# Fitting a minibinder to a Lactococcus replication initiation protein

The surface this binder covers on the Lactococcus replication initiation protein is built mostly from helices and strands, with aromatic and aliphatic side chains lying among charged and polar ones. The binder is a helical protein of 81 residues. Every structure here is predicted, and every verdict on binding is computed from those structures rather than measured.

Target sequence: MKASEEENTPISTEVLLQNGFTSIITKDFKSKDIDLFRSLIYLIGRNPYERNVFTERKIRELADFSPRNYDPKTFDIYITEVLKKIAQSIFISDNEKKLQVLPLFSYLEYDYEERCLTAEANINLINYLDIKNKRKEFFALNISVNNQLKNKYAKLLLPQLERWQSIGKLTLSVQKLKELMSVDEDYVNKKFMQKIIIPAVNELKPHFKNLKVEKLKDGRTISRLKFTFTPIQRISNQKQRQLGTPNTINDAIFNFIDQI

Starting binder: MIEETIELILEALMFMVEVQEDKEEAKKKYKKLSKKLKKKKKALKESIDNFSEEEKKNAYEVIQMIDKLRKKIKKKIKKLE

Each mutant carries substitutions in the binder and is compared with the working design, the best one so far.

## Lys23→Tyr and Glu81→Arg

Lys23, in helix 2, rests against target Glu96, which the terminal Glu81 only grazes. What happens with tyrosine and arginine in their places?

The mutant ranks lower and is set aside. Neither new residue holds a steady contact, and the binder shifts, losing Glu7's salt bridges to target Lys169 and Lys226 and Leu10's contact with target Ile167. Those losses may explain the result, but either substitution could be responsible.

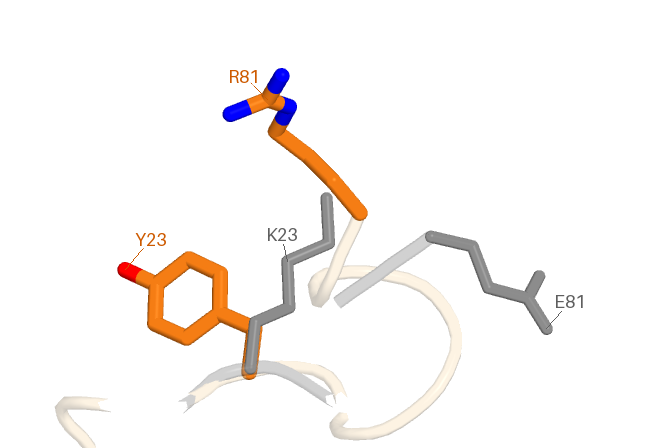
Lys23→Tyr and Glu81→Arg are shown with the old binder overlaid on the new pose, old side chains gray and new ones orange, while target residues, blue in other close-ups, are too distant to draw. Only one of the repeated predictions is pictured each time, with dashes for its possible hydrogen bonds; the text counts only contacts that most of the models share.

## Val19→Tyr and Glu61→Met

Loop residue Val19 brushes target Asp94, while Glu61, in helix 3, hydrogen-bonds to target Asn250 and lies against Phe254. How do tyrosine and methionine compare?

The pair is predicted to weaken binding and is dropped. Tyr19 meets target Ser93 and Asp94, but Met61 merely touches target Asn250. Losing the hydrogen bond and the contact with the ring may outweigh the gains.

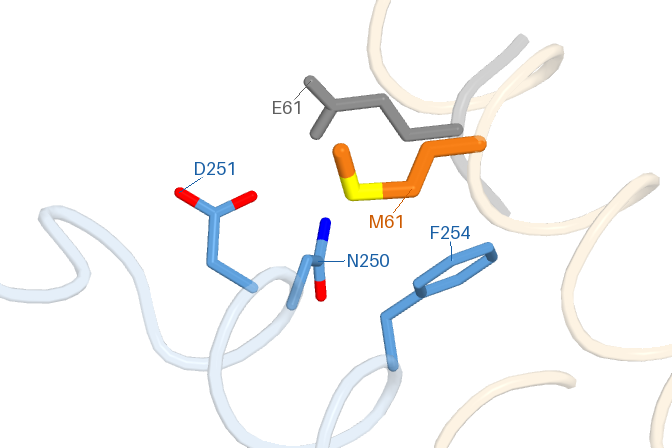
Glu61→Met is shown with target Asn250, Asp251 and Phe254.

## Val17→Asp

Val17, in helix 1, sits against target Arg163 and Phe256. Does an acidic side chain suit this spot?

The modelled interface improves, and Asp17 enters the working design. It forms a salt bridge with target Arg163 and touches Trp164. Pairing with the arginine's positive charge probably more than repays the loss of Glu18's salt bridge to target Lys176.

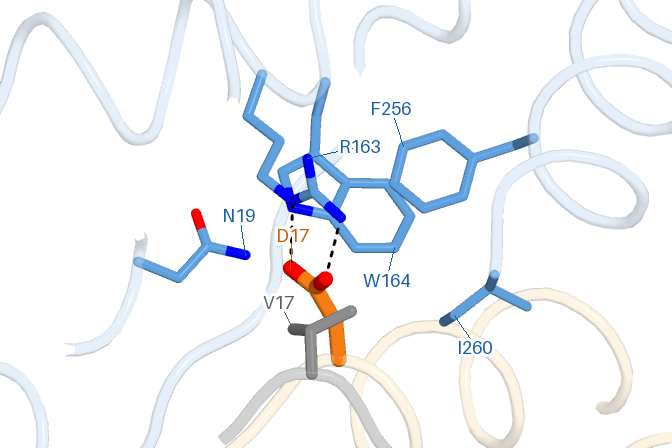
Val17→Asp is shown with target Asn19, Arg163, Trp164 and Phe256.

## Lys79→Arg

Lys79, late in helix 3, has no lasting contact with the target. Does arginine's longer reach matter?

Predicted binding is about the same, so the working design keeps lysine. Arg79 hydrogen-bonds to the backbone of target Asn95 and leans on Glu96, but these contacts appear to add little.

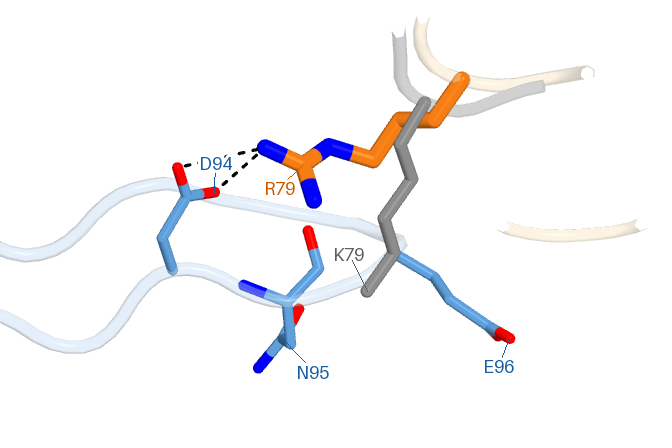
Lys79→Arg is shown with target Asp94, Asn95 and Glu96, the old binder overlaid on the new pose.

## Met14→Gln and Lys79→Arg

Met14, in helix 1, nestles against target Trp164, Leu170 and Thr171, while Lys79 has no steady partner. What do glutamine and arginine do together?

They are predicted to stabilize the complex, and both are kept. Gln14 still touches target Trp164 and Leu170, and adds hydrogen bonds to the backbone of Lys169 and Thr171. Arg79 only skims target Glu96. Since arginine alone made little difference, the gain probably comes from glutamine's amide pairing with the strand backbone.

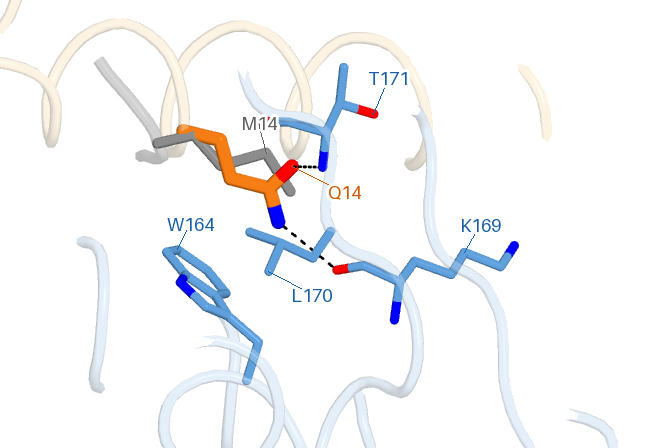
Met14→Gln is shown with target Trp164, Lys169, Leu170 and Thr171.

## Leu10→Ile

Leu10, in helix 1, contacts target Ile167, Lys169 and Ile253. How does its isomer fare?

This mutant is predicted to bind better and becomes the working design. Ile10 retains the contacts with both target isoleucines but leaves the lysine. Branching closer to the backbone may fit this hydrophobic patch more neatly, though the contacts alone do not explain the gain.

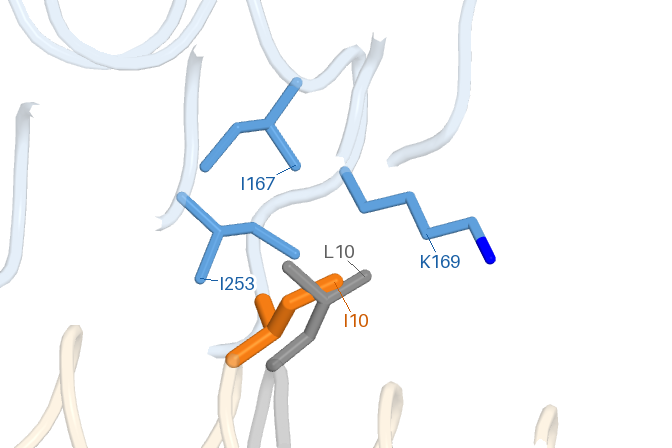
Leu10→Ile is shown with target Ile167, Lys169 and Ile253.

## Arg79→Lys

In the working design's model, Arg79 hydrogen-bonds to the backbone of target Asn95 and touches Glu96. What follows from restoring lysine?

The ranking hardly moves, and Arg79 stays. Lys79 makes only glancing contact with target Glu96, again suggesting that this end of helix 3 contributes little.

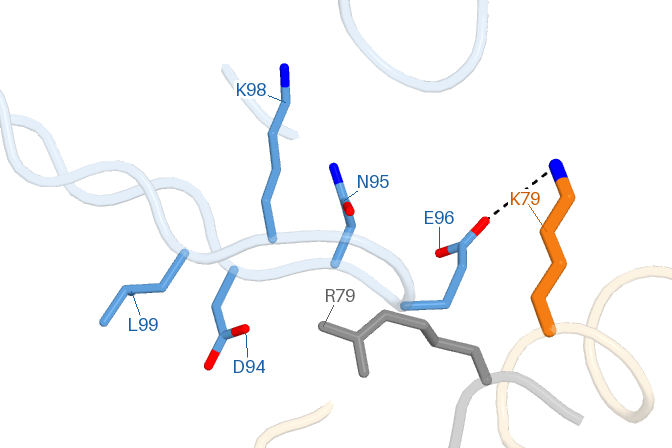
Arg79→Lys is shown with target residues including Asp94, Asn95 and Glu96.

## Gln14→Val

Gln14 touches target Trp164 and Leu170 and hydrogen-bonds to the backbone of Lys169 and Thr171. How does a small hydrophobic residue compare?

Valine is predicted to destabilize the complex, so glutamine remains. Val14 still reaches target Trp164 and Leu170, but its side chain cannot form hydrogen bonds. Their loss is the likely cost.

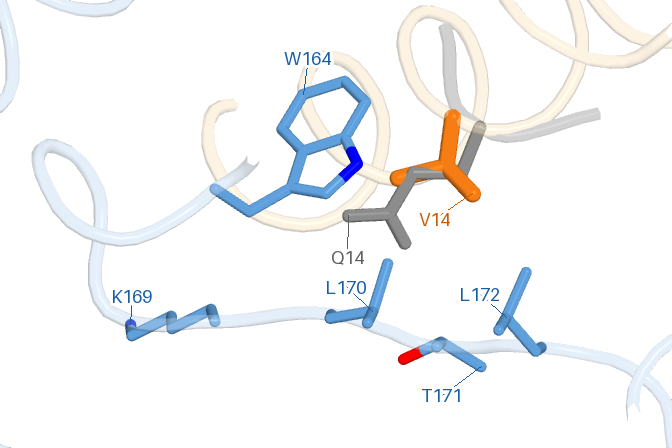
Gln14→Val is shown with target Trp164 and Lys169 through Leu172.

## Glu18→Trp and Lys23→Tyr

Glu18, in the loop after helix 1, lies against target Lys176, and Lys23 now has no steady contact. What comes of making both aromatic?

The mutant ranks higher, and both substitutions are carried forward. Trp18 spreads across target Asn19, Thr22, Gln160 and Lys176, whereas Tyr23 finds no lasting partner. Binder Lys68 loses its salt bridge to target Asp258. The broad indole ring is a plausible source of the gain, but no mutant isolates it.

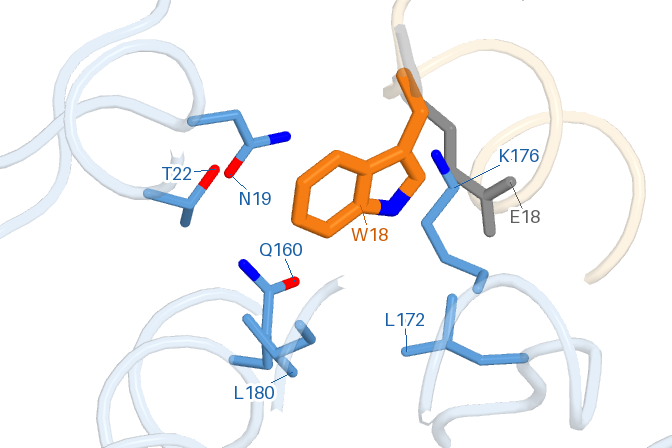
Glu18→Trp is shown with target Asn19, Thr22, Gln160 and Lys176.

## Glu11→Thr and Leu13→Met

In helix 1, Glu11 touches target Thr171 and forms a salt bridge with Arg224, while Leu13 sits among target Trp164, Phe256, Ile257 and Ile260. What is the effect of threonine and methionine?

The modelled interface deteriorates, and neither is kept. Thr11 has no steady contact, Met13 adds target Ile253 to leucine's partners, and Trp18 loses touch with target Asn19. The missing salt bridge is a likely cause, although methionine may share the blame.

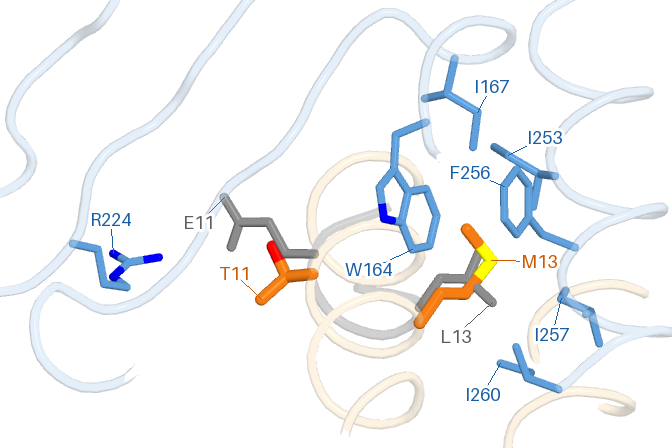
Glu11→Thr and Leu13→Met are shown with target Trp164, Arg224, Ile253, Phe256 and their neighbours.

## Glu11→Lys and Met65→Leu

Glu11 pairs with target Arg224, and Met65, in helix 3, spans target Asn250, Ile253, Phe254 and Ile257. How does a charge reversal combine with a shorter, branched side chain?

The mutant is predicted to bind far worse and is discarded. Lys11 holds no steady contact, Leu65 no longer reaches target Ile257, and several other contacts rearrange. Repulsion from the arginine and poorer hydrophobic packing could both contribute.

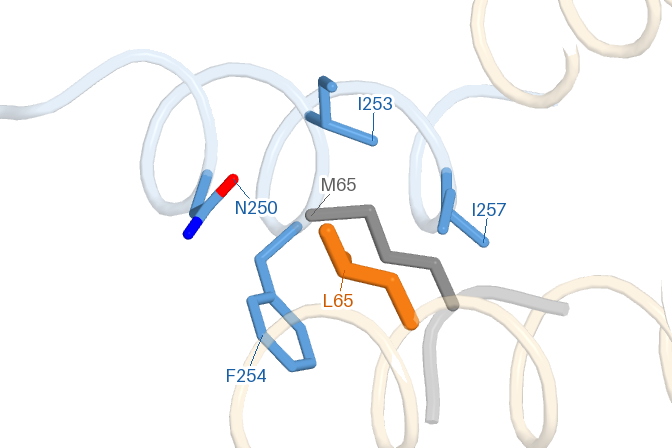
Met65→Leu is shown with target Asn250, Ile253, Phe254 and Ile257.

## Val19→Tyr and Gln64→Phe

Binder Val19 just reaches target Asp94, and Gln64, in helix 3, rests on target Phe254. What difference do two aromatic rings make?

Predicted binding is essentially unchanged, and the working design stands. Tyr19 contacts target Asp94 and Asn95, Phe64 keeps glutamine's partner, and Lys68 regains its salt bridge to target Asp258. These positions seem to tolerate larger side chains, though opposing effects could be cancelling.

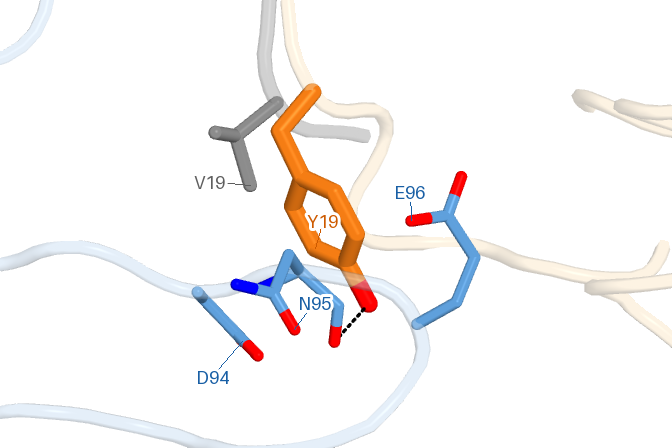
Val19→Tyr is shown with target Asp94, Asn95 and Glu96.

## Gln14→Leu and Asp17→Met

Gln14 hydrogen-bonds to the backbone of target Lys169 and Thr171. Asp17 pairs with target Arg163, touches Trp164 and now also hydrogen-bonds to target Asn19. What if both become hydrophobic?

The change is predicted to weaken binding greatly and is rejected. The binder adopts a different pose, with Leu14 lacking a steady partner and Met17 against target Phe256. The polar contacts probably help fix the binder's position, though this mutant cannot separate their roles.

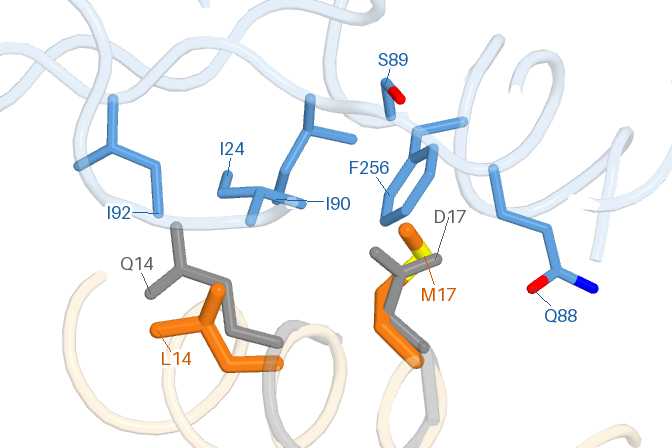
Gln14→Leu and Asp17→Met are shown with target residues including Ile24, Ile90, Ile92 and Phe256, the old binder overlaid on the new pose.

## Leu13→Phe

Leu13 occupies the hydrophobic patch formed by target Trp164, Phe256, Ile257 and Ile260. How does phenylalanine fit?

It ranks far lower, so leucine stays. Phe13 picks up target Ile167 and Ile253 but loses Ile260, and Trp18 parts from target Asn19. The contacts do not readily explain so large a drop; the rigid ring may be too bulky for helix 1 to sit well.

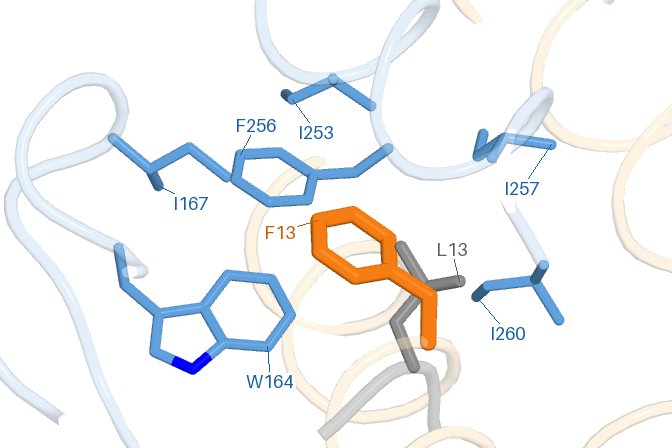
Leu13→Phe is shown with target Trp164, Ile167, Ile253, Phe256, Ile257 and Ile260.

## Ile6→Val

Ile6, early in helix 1, lightly brushes target Asn250 and Ile253. Does removing one carbon matter?

The mutant ranks about level with the working design, which keeps isoleucine. Val6 grazes only target Ile253, and such marginal contacts probably count for little.

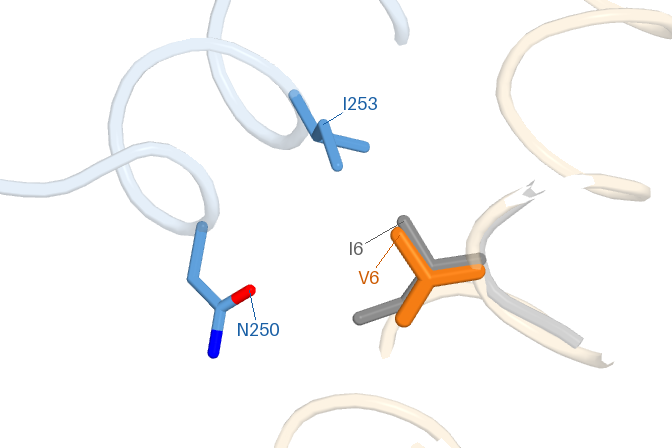
Ile6→Val is shown with target Asn250 and Ile253.

## The resulting design and what the target wants

The best design overall carries Leu10→Ile, Met14→Gln, Val17→Asp, Glu18→Trp, Lys23→Tyr and Lys79→Arg. It ranks far higher than the starting binder, and its interface is predicted with confidence.

Final binder: MIEETIELIIEALQFMDWVQEDYEEAKKKYKKLSKKLKKKKKALKESIDNFSEEEKKNAYEVIQMIDKLRKKIKKKIKRLE

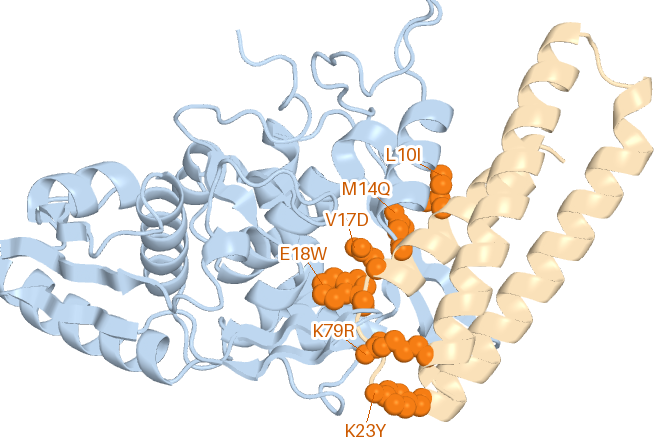
The whole final complex is shown with the target pale blue, the binder pale orange and the side chains that differ from the start as orange spheres.

The predictions favor a first helix that combines aliphatic packing with well-placed polar groups. Isoleucine at position 10 and leucine at 13 suit the hydrophobic surface around target Trp164, Ile167, Ile253 and Phe256. Glutamine at 14 hydrogen-bonds to the target's strand backbone, and aspartate at 17 pairs with target Arg163. Glutamates at 7 and 11, facing target Lys169, Lys226 and Arg224, and tryptophan at loop position 18 also appear useful, although none is tested alone.

On helix 3, the favored designs keep a hydrogen-bonding glutamate at 61 for target Asn250 and a long, flexible methionine at 65 that reaches target Ile257; this evidence also comes from paired substitutions. Binder positions 6, 19, 64 and 79 seem tolerant of the changes tried.

The predictions argue against phenylalanine at 13, against hydrophobic replacements for the polar pair at 14 and 17, and probably against removing the negative charge at 11. They favor side chains that match the target's local charge, shape and hydrogen-bonding groups over those that simply touch more of it.